User: This target, a bacterial MerR-family transcriptional regulator, presents a site with mixed chemistry. Greasy side chains lie among acidic ones and a polar loop, so a binder must bury oil against oil without leaving charges unanswered. These are the two chains.

Target sequence: MKIGDLARRVGVAPSKIRFLEARGVLQSDRLANGYREYGEDAVTALQIILQAQSVGFTLEEIQRTLGETRSSQLSCADMVGQLRLKLAELDRHIAQSIAVRDRLGQMIVLLEERGAHNEHVPVDFRIHGPLELPPL

Starting binder: MDAFMREVLRLVREGRREAEKAGLEDLDRIMRKYPEKLLEAARRQAEKLKREAEEGDERRRRRRRYSPWAAFLAFLDLAGHILRVKARLRQ

Backbone model:
């Protein structure tokens, strides 16, 4: 298939495909007329690249794994270490997202409470709320 | 592209195809089956790289190889796909 067909099939701009090919992470075959042709291996590789980016892998990390390199430059022990570092990075991102979500939830509750009480009754429920947790 | 990378890409395609045809019960089996195949391929590649690094033959040490890490990225792709299929079947 041609680059336009690949782009539509995977849902990316052709410029992204050219960029990934220039970085050596995506491969194509040349036709006799000099045009690039892409097979099912290219579709699958591009899907793997996009999924890895969506979960936070950098293009440099992906290039190191999906690009060819000399055997003397590869280290299996270093790869496990890099996976552990990526897990720790993801854990931190998840924790930060939970904290933001919790703060937003607290703000929503406060706004709903002030809106409901300030309009009808002059009683300040804050005196009761912080010191008395109602049973659920 | 080396034989390892061709196998990794083939396994992802097979796993995606099998998952698309599966019911909920089979998805757990598929999620165990393909990571094991990918890990076995990665182990063979790692042993090949270790042999090549230990040999005095400069020609073999200059061979271009994909990292065994590629199998892990392939597993992440397949796992993501299986989870999407599972969510669709639970609707």
């Amino acid at each position: 298939m041609k680059i336009g067909d690949l782009a539509r099939r995977v849902g990316v701009a052709p410029s992204k495909i050219r960029f990934l090919e220039a970085r050596g992470v995506l491969q194509s075959d040349r036709l006799a007329n000099g045009y690039r042709e892409y097979g099912e291996d290219a579709v699958t590789a591009l899907q793997i690249i996009l999924q890895a980016q969506s979960v936070g892998f950098t293009l440099e990390e992906i290039q190191r794994t999906l690009g060819e390199t000399r055997s003397s430059q590869l280290s299996c022990a270093d790869m496990v270490g890099q996976l552990r570092l990526k897990l720790a990075e993801l854990d931190r991102h998840i924790a930060q997202s939970i904290a933001v979500r919790d703060r937003l939830g607290q703000m929503i509750v406060l706004l709903e409470e002030r809106g409901a009480h300030n309009e009808h009754v002059p009683v300040d429920f804050r005196i009761h709320g912080p010191l008395e947790l109602p049973p659920l | 592209m080396d034989a390892f990378m061709r196998e990794v890409l083939r396994l992802v395609r097979e796993g995606r195809r099998e998952a698309e045809k599966a019911g909920l019960e089979d998805l757990d089996r598929i999620m165990r089956k393909y990571p094991e195949k990918l890990l076995e391929a990665a182990r063979r590649q790692a042993e090949k790289l270790k042999r090549e690094a230990e040999e005095g033959d400069e020609r073999r040490r200059r061979r271009r190889r994909y990292s065994p890490w590629a199998a892990f990225l392939a597993f992440l792709d397949l796992a993501g796909h299986i989870l999407r299929v599972k969510a669709r079947l639970r609707q």

How does the starting binder meet that problem?

Model: With three helices and a loop. On its first helix, Leu9 packs on target residues Asp41, Thr44 and Ala45, while Arg13 forms a salt bridge with target Asp41. The loop from Arg63 to Tyr66 runs along target residues Leu66 to Ser71. The last helix sets Trp69, Phe72, Leu73 and Leu76 against a greasy patch that includes target Phe57 and Leu83. All of this is modelled: every structure here, and every verdict on binding, comes from computation and not from an experiment.

User: Take the starting binder as the parent. What does a mutant do with alanine in place of Leu9, on the first helix, and alanine in place of Glu52, on the second?

Model: It is predicted to bind far more weakly, so the parent stays. In the parent, Leu9 packs on target Asp41, Thr44 and Ala45, and Glu52 hydrogen-bonds to target Ser71. The mutant gets no trustworthy placement, so its own contacts can't be read. Both replacements shorten a side chain that touches the target, which probably costs contact, but the two effects can't be separated.

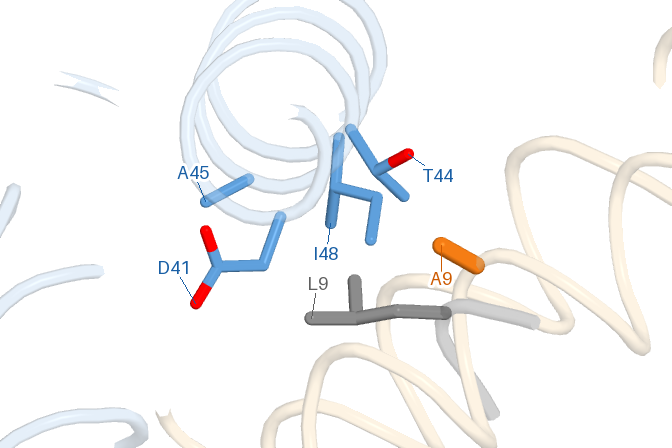
Alanine (orange) in place of Leu9 (gray) on the binder, near target residues Asp41, Thr44, Ala45 and Ile48 (blue). Each close-up shows one of several predicted models, with close polar atoms joined by dashes; a bond that most other predictions lack is treated as absent in the text.

User: On the same parent, consider histidine in place of Tyr66, in the loop, with arginine in place of Pro68, where the last helix begins.

Model: This mutant is much inferior by the score, and the parent is kept. Tyr66 hydrogen-bonds to target Gln27 and packs on target Leu66, Gly67 and Glu68; Pro68 packs on target Met79. No reliable pose emerges with the replacements. One plausible reason is that arginine brings a charge to a spot where proline met a greasy methionine.

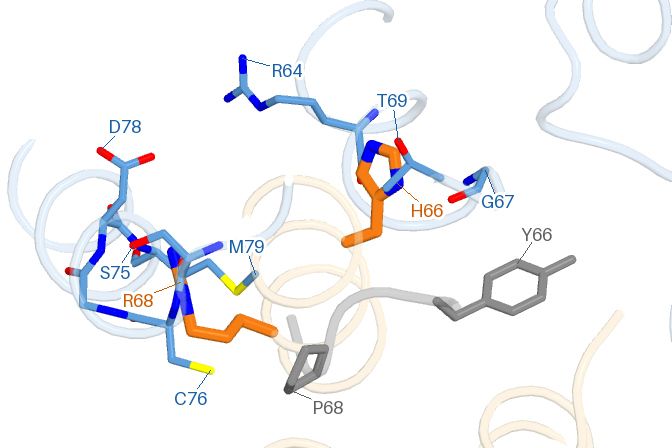
Histidine in place of Tyr66 and arginine in place of Pro68, laid onto the earlier pose, near target residues including Gly67, Thr69 and Met79.

User: And methionine in place of Arg13, on the first helix, together with valine in place of Ala46, on the second?

Model: Predicted affinity is lower, and the parent is unchanged. Arg13 has a salt bridge to target Asp41, a hydrogen bond to target Thr44, and packing on Thr44 and Glu40. Ala46 only grazes target Cys76. The mutant's placement is too uncertain to show what replaces these contacts. Methionine has no charge, so it can't keep the salt bridge, and that may be part of the loss.

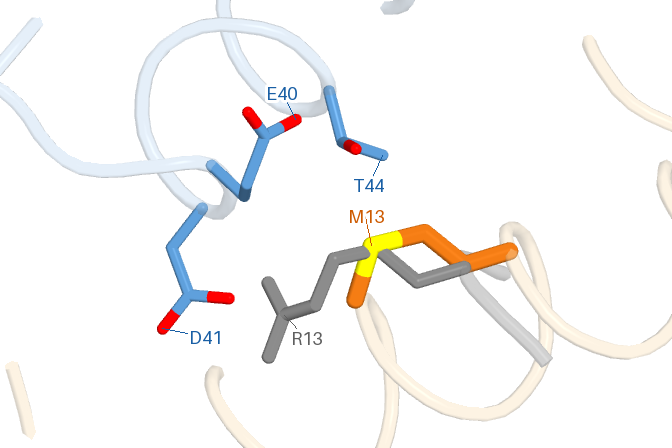
Methionine in place of Arg13, near target residues Glu40, Asp41 and Thr44.

User: Now the last helix: histidine in place of Phe72 and phenylalanine in place of Leu76. Does the parent gain from that?

Model: No, the pair is predicted to impair binding, and the parent stands. Phe72 packs on target Phe57 and Leu83, and Leu76 also packs on Phe57. The mutant's pose can't be trusted, so the new contacts are unknown. Histidine is more polar than phenylalanine and likely suits this greasy patch less well, though the change at Leu76 may matter too.

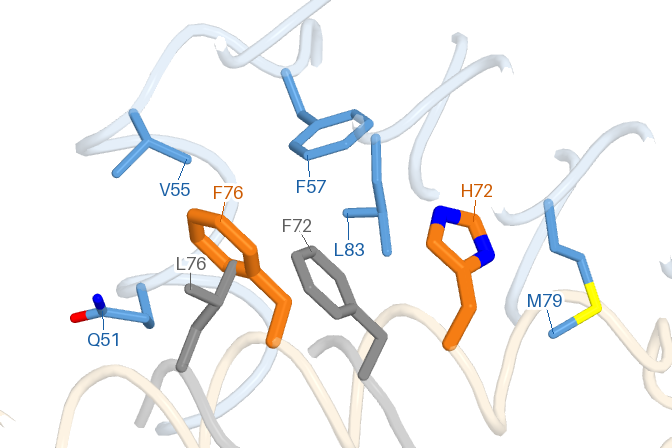
Histidine in place of Phe72 and phenylalanine in place of Leu76, near target residues including Phe57, Met79 and Leu83.

User: What about proline in place of Asp2, near the start of the chain, and leucine in place of Met31, on the second helix?

Model: Predicted binding is far stronger, and this mutant becomes the parent, carrying Pro2 and Leu31. Neither new side chain holds a steady contact with the target; Asp2 had only brushed target Glu68. Instead the whole pose shifts. Leu39 now packs on target Leu74 and Ser75, and the side chain of Arg64 hydrogen-bonds to the backbone of target Gly24. Met5, Arg13 and Leu49 each give up a packing contact. Why these two replacements should move the pose isn't clear from the contacts.

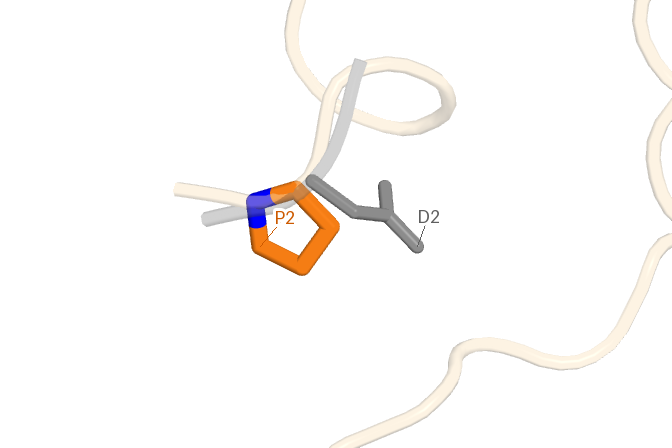
Proline in place of Asp2, with the old binder laid onto the new pose; no target residue is close enough to be drawn.

User: From that new parent, try tyrosine in place of Leu39, on the second helix, with histidine in place of Leu73, on the last.

Model: The mutant is predicted to bind far more weakly, so Leu39 and Leu73 remain. Leu39 packs on target Leu74, Ser75 and Met79, while Leu73 packs on target Ile62, Thr65 and Leu66. With both replaced, no dependable pose is found. Histidine's polarity is probably a poor match for Ile62 and Leu66, but tyrosine's share of the loss is unknown.

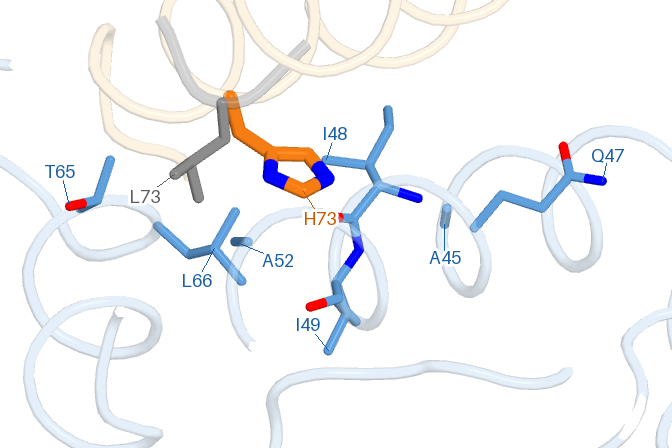
Histidine in place of Leu73, laid onto the earlier pose, near target residues including Ile48, Thr65 and Leu66.

User: Suppose glutamate goes in place of Lys48, on the second helix, and alanine in place of Asp77, on the last.

Model: Predicted affinity falls sharply, and the parent is retained. Lys48 has no steady contact with the target, whereas Asp77 packs on target Ile48 and Gln51. The mutant isn't placed with confidence. Alanine is smaller than aspartate and may reach these two residues less well, although the charge reversal at Lys48 came with it.

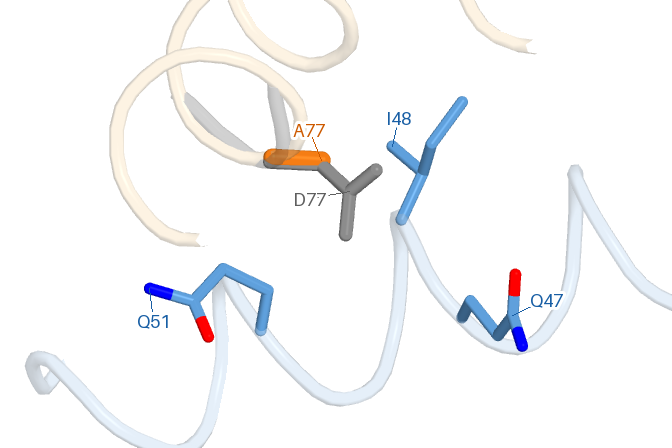
Alanine in place of Asp77, laid onto the earlier pose, near target residues Gln47, Ile48 and Gln51.

User: Would the parent do better with tyrosine in place of Arg65, in the loop, and phenylalanine in place of Leu73?

Model: By the score it is far inferior, and neither replacement is kept. Arg65 forms a salt bridge with target Glu68; Tyr65 packs on target Val25, Gln27 and Leu66 instead. Phe73 gains target Ala52 and Phe57 but gives up Leu66. Nearby, Arg64 loses its hydrogen bond to Gly24. An uncharged tyrosine can't answer Glu68's charge, which may explain part of the drop.

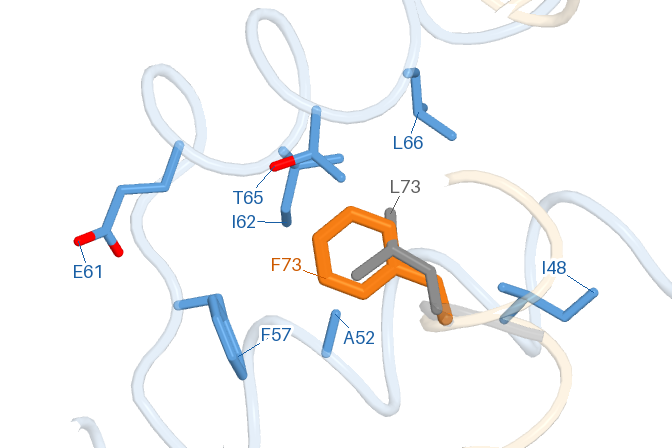
Phenylalanine in place of Leu73, near target residues including Ala52, Phe57, Ile62 and Leu66.

User: Next, glycine in place of Ala42, on the second helix, and valine in place of Phe75, on the last.

Model: This mutant is predicted to bind much more weakly; the parent holds. Ala42 packs on target Leu74, and Gly42 hardly reaches it. Phe75 only skims target Met79, yet Val75 packs on it. Arg13 also regains packing on target Glu40, while Arg64 loses target Gln27. These small gains and losses don't account for so large a fall.

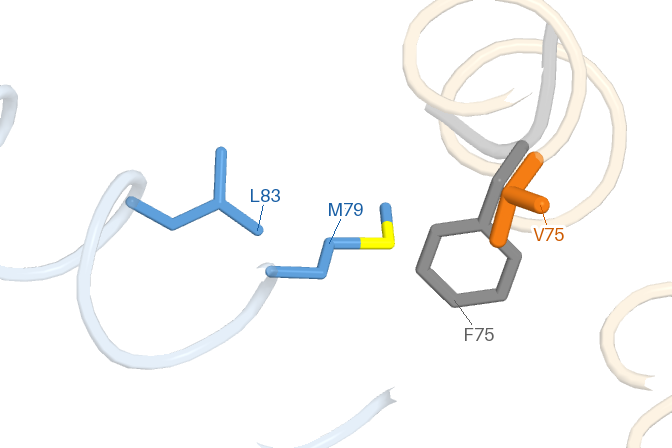
Valine in place of Phe75, near target residues Met79 and Leu83.

User: Consider three replacements at once: histidine in place of Gln45 and glutamate in place of Ala53, both on the second helix, and tyrosine in place of Asp77, on the last.

Model: The trio is predicted to improve binding, so the parent now carries His45, Glu53 and Tyr77 as well. Only Tyr77 makes steady contact with the target. Asp77 packed on target Ile48 and Gln51; Tyr77 keeps both, adds packing on target Gln47 and hydrogen-bonds to it. Arg13 regains a hydrogen bond to target Thr44, and Leu76 loses target Val55. Tyrosine's larger, aromatic side chain with its hydroxyl is a likely contributor, but no mutant tests it alone.

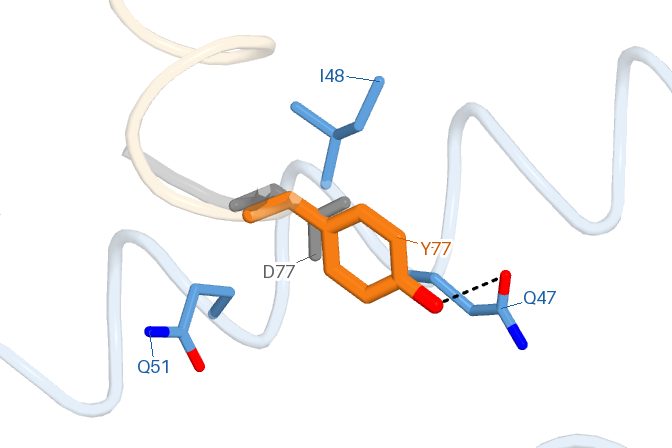
Tyrosine in place of Asp77, near target residues Gln47, Ile48 and Gln51.

User: With Tyr77 now in the parent, what follows from alanine in its place, plus glutamate in place of Arg29, on the second helix?

Model: Predicted binding is far weaker, and the parent keeps Tyr77 and Arg29. Tyr77 packs on target Gln47, Ile48 and Gln51 and hydrogen-bonds to Gln47; Arg29 has no steady contact. The mutant's pose is unreliable. Alanine can't make that side-chain hydrogen bond, which could account for some of the loss, though the charge reversal at Arg29 is mixed in.

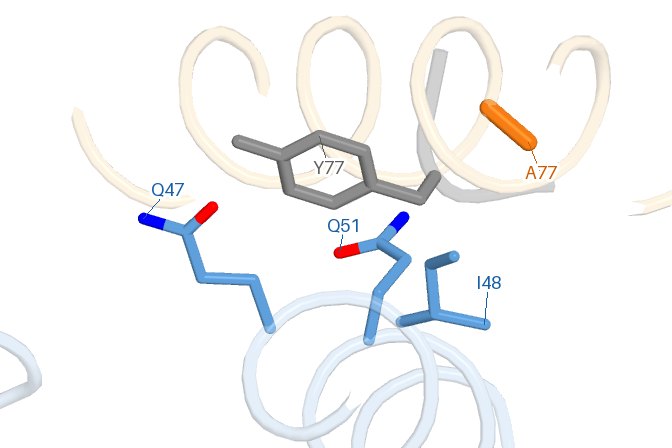
Alanine in place of Tyr77, laid onto the earlier pose, near target residues Gln47, Ile48 and Gln51.

User: How does the parent respond to leucine in place of Val8, on the first helix, and valine in place of Ile82, on the last?

Model: The mutant is superior by the score, and it becomes the parent with Leu8 and Val82 added. Neither position has a steady target contact before or after, so the interface offers no explanation. An effect within the binder itself is possible, but the contacts can't show one.

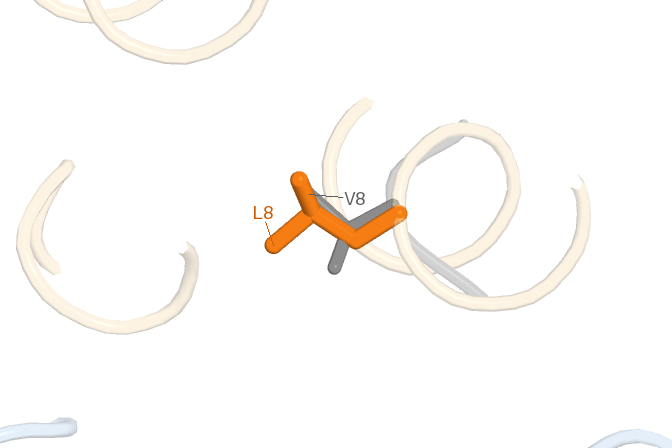
Leucine in place of Val8; no target residue is close enough to be drawn.

User: On this parent, put tyrosine in place of Phe72 and serine in place of Phe75, both on the last helix.

Model: Predicted affinity is much lower, so both phenylalanines stay. Phe72 packs on target Phe57, Met79, Gln82 and Leu83; Tyr72 keeps only Leu83. Phe75 packs on Met79, and Ser75 touches nothing steadily. The pose shifts, and Leu39 loses target Leu74, Ser75 and Cys76, while Met1, Trp69 and Leu73 each gain a contact. Serine is small and polar, likely a poor stand-in for an aromatic ring beside methionine.

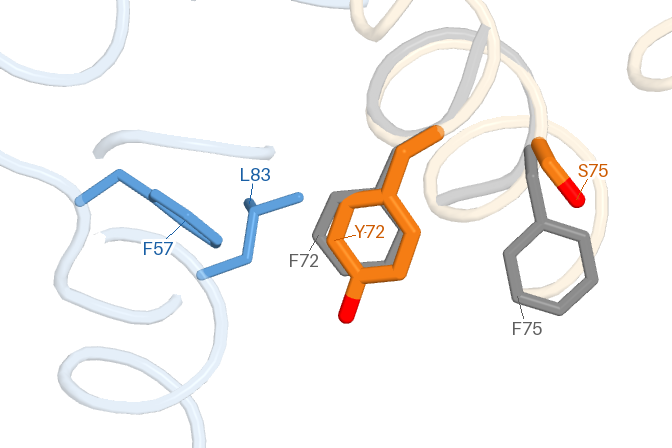
Tyrosine in place of Phe72 and serine in place of Phe75, with the old binder laid onto the new pose, near target residues Phe57 and Leu83.

User: And leucine in place of Met1, at the start of the chain, with tyrosine in place of Trp69, on the last helix?

Model: That pair is predicted to impair binding severely, and the parent is unchanged. Met1 merely brushes target Gln27 and Asp41, and Leu1 makes no steady contact. Trp69 packs on target Leu74, Asp78 and Gln82; in a shifted pose, Tyr69 packs on target Leu90 instead. Leu39 also loses Cys76. Tyrosine is smaller than tryptophan, so it may not span the same three residues.

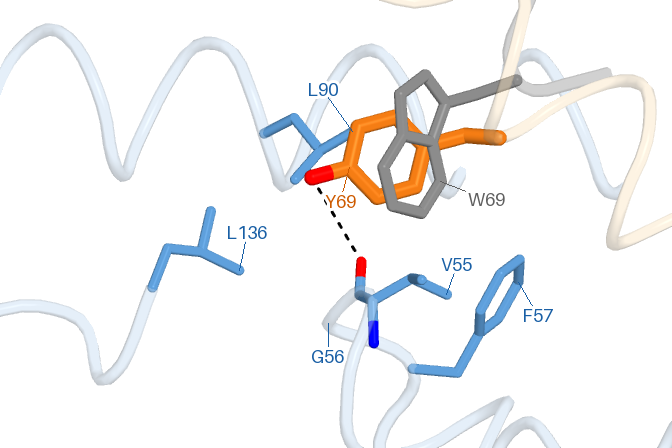
Tyrosine in place of Trp69, with the old binder laid onto the new pose, near target residues including Phe57 and Leu90.

User: What if the parent takes lysine in place of Arg63, in the loop, leucine in place of Phe72 and isoleucine in place of Leu73?

Model: It then scores as a far weaker binder, and all three replacements are dropped. Arg63 just grazes target Glu68. Phe72 packs on target Phe57, Met79, Gln82 and Leu83, and Leu73 on target Thr65 and Leu66. The mutant has no firm placement. Leu72 is still greasy but lacks the aromatic ring, a possible cost beside Phe57; how the loss divides among the three is unknown.

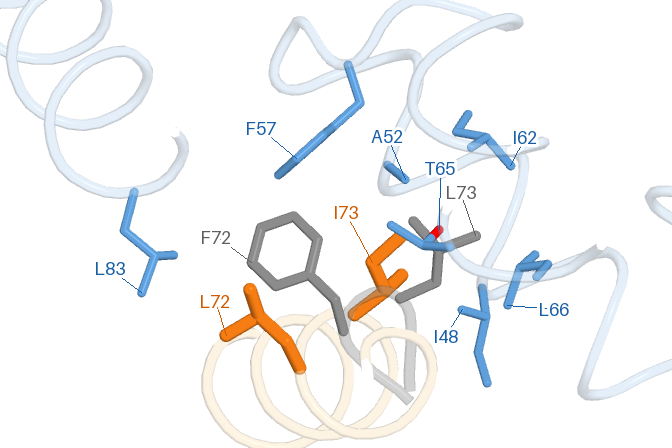
Leucine in place of Phe72 and isoleucine in place of Leu73, near target residues including Phe57, Thr65, Leu66 and Leu83.

User: Another set of three: isoleucine in place of Leu9, aspartate in place of Ser67, in the loop, and aspartate in place of Leu76, on the last helix.

Model: Predicted binding is drastically weaker, and the parent remains. Leu9 packs on target Asp41, Thr44 and Ala45; Ser67 pairs with target Leu66, backbone to backbone; Leu76 packs on target Ala52 and Phe57. No convincing pose survives the changes. A negative charge at position 76 would sit badly against those greasy residues, which is one probable cause among three replacements.

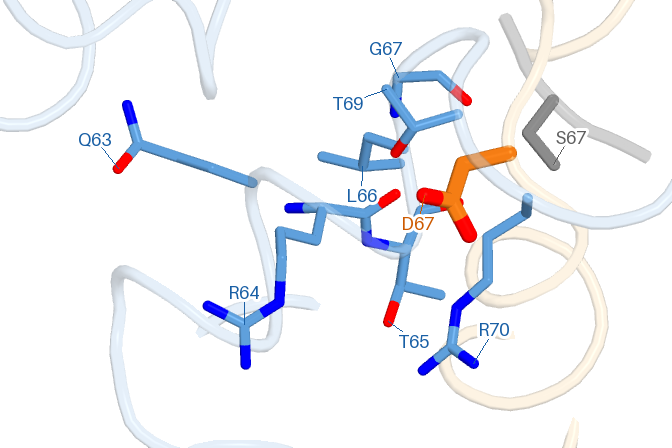
Aspartate in place of Ser67, laid onto the earlier pose, near target residues including Thr65, Leu66 and Gly67.

User: Try tyrosine in place of Ala74 and leucine in place of Tyr77, both on the last helix.

Model: The mutant is predicted to bind far less tightly, so Ala74 and Tyr77 are kept. Ala74 barely reaches target Ile48, while Tyr74 packs on it. Leu77 still packs on target Gln47 and Ile48 but loses Gln51 and the hydrogen bond to Gln47. Across the interface, Leu9 loses Asp41 and Ala45, and Val12 loses Thr44. Leucine's side chain can't hydrogen-bond, a likely part of the cost.

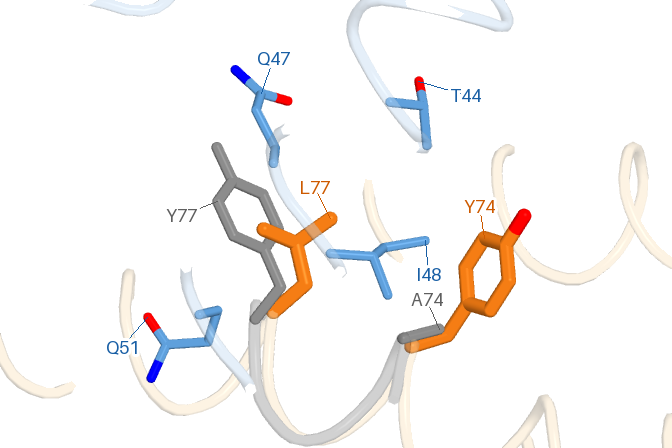
Tyrosine in place of Ala74 and leucine in place of Tyr77, near target residues Thr44, Gln47, Ile48 and Gln51.

User: Does the parent tolerate methionine in place of Phe75 alongside asparagine in place of Tyr77?

Model: Not by these predictions: the mutant is far inferior by the score, and the parent stays. Phe75 packs on target Met79, and Tyr77 has its hydrogen bond to Gln47 and its packing on Gln47, Ile48 and Gln51. The new pose is too doubtful to read. Asparagine is polar but smaller than tyrosine and has no ring, so it probably covers less of this surface.

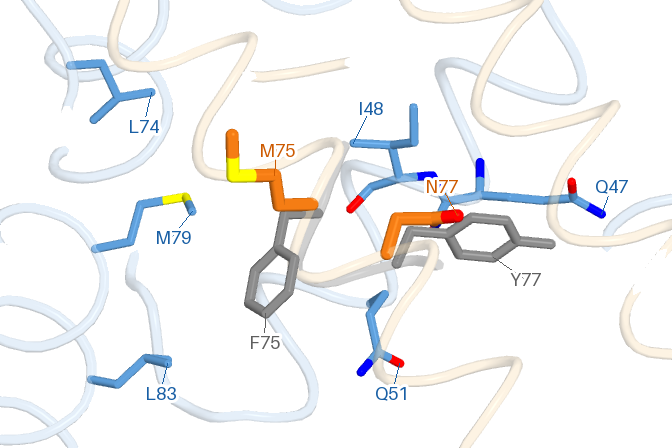
Methionine in place of Phe75 and asparagine in place of Tyr77, laid onto the earlier pose, near target residues including Gln47, Ile48 and Met79.

User: Finally, glutamate in place of Leu39, on the second helix, and asparagine in place of Trp69, on the last.

Model: Predicted affinity is lower, and the parent is left as it was. Leu39 packs on target Leu74, Ser75, Cys76 and Met79; Glu39 keeps only the first two. Trp69 packs on Leu74, Asp78 and Gln82, and Asn69 keeps only Leu74. Both replacements put a polar side chain where a greasy one lay, which plausibly weakens the fit.

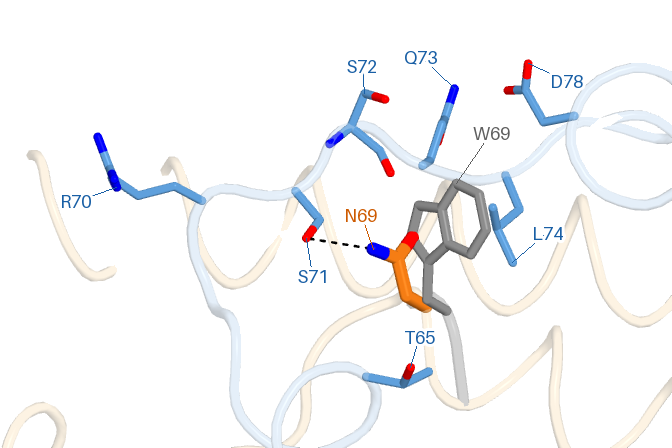
Asparagine in place of Trp69, near target residues including Ser72, Leu74 and Asp78.

User: Which design comes out best overall?

Model: The parent that carries Pro2, Leu8, Leu31, His45, Glu53, Tyr77 and Val82. It is predicted to bind far more tightly than the starting binder.

Best design: MPAFMRELLRLVREGRREAEKAGLEDLDRILRKYPEKLLEAARRHAEKLKREEEEGDERRRRRRRYSPWAAFLAFLYLAGHVLRVKARLRQ

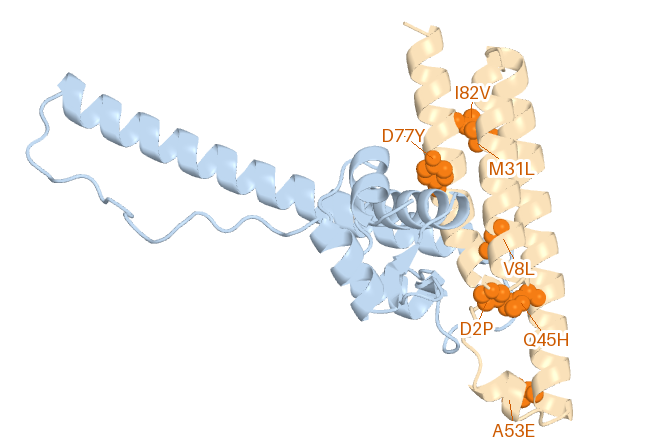
The whole complex, with the target in pale blue, the binder in pale orange, and the side chains that differ from the start as orange spheres.

User: So what does this target want from a binder?

Model: The predictions favor a greasy last helix with aromatic residues at set places. Phe72 serves target Phe57, Met79 and Leu83; histidine, tyrosine and leucine all appear there in weaker mutants. Trp69 covers Leu74, Asp78 and Gln82, and Phe75 meets Met79. Leucine is favored at 73, against Thr65 and Leu66, and at 76, against Ala52 and Phe57. Tyr77 suits Gln47, Ile48 and Gln51 by combining size with a hydrogen bond; alanine, leucine and asparagine there all accompany large losses.

On the second helix, Leu39 belongs against Leu74 and Met79. On the first, Leu9 packs beside Thr44 and Ala45, while Arg13 answers the charge of Asp41. In the loop, Arg65 lies by Glu68, and Tyr66 bonds to Gln27.

What to avoid is polar or shrunken side chains at the greasy positions, and loss of the arginine facing Asp41. Similar size isn't enough either, since isoleucine for leucine at 9 or 73 also appears in much weaker mutants. Every mutant combined at least two replacements, so each lesson is a leaning, not proof. And several favorable replacements, at positions 2, 8, 31 and 82, have no steady contact with the target, so the interface alone doesn't explain the predicted gain.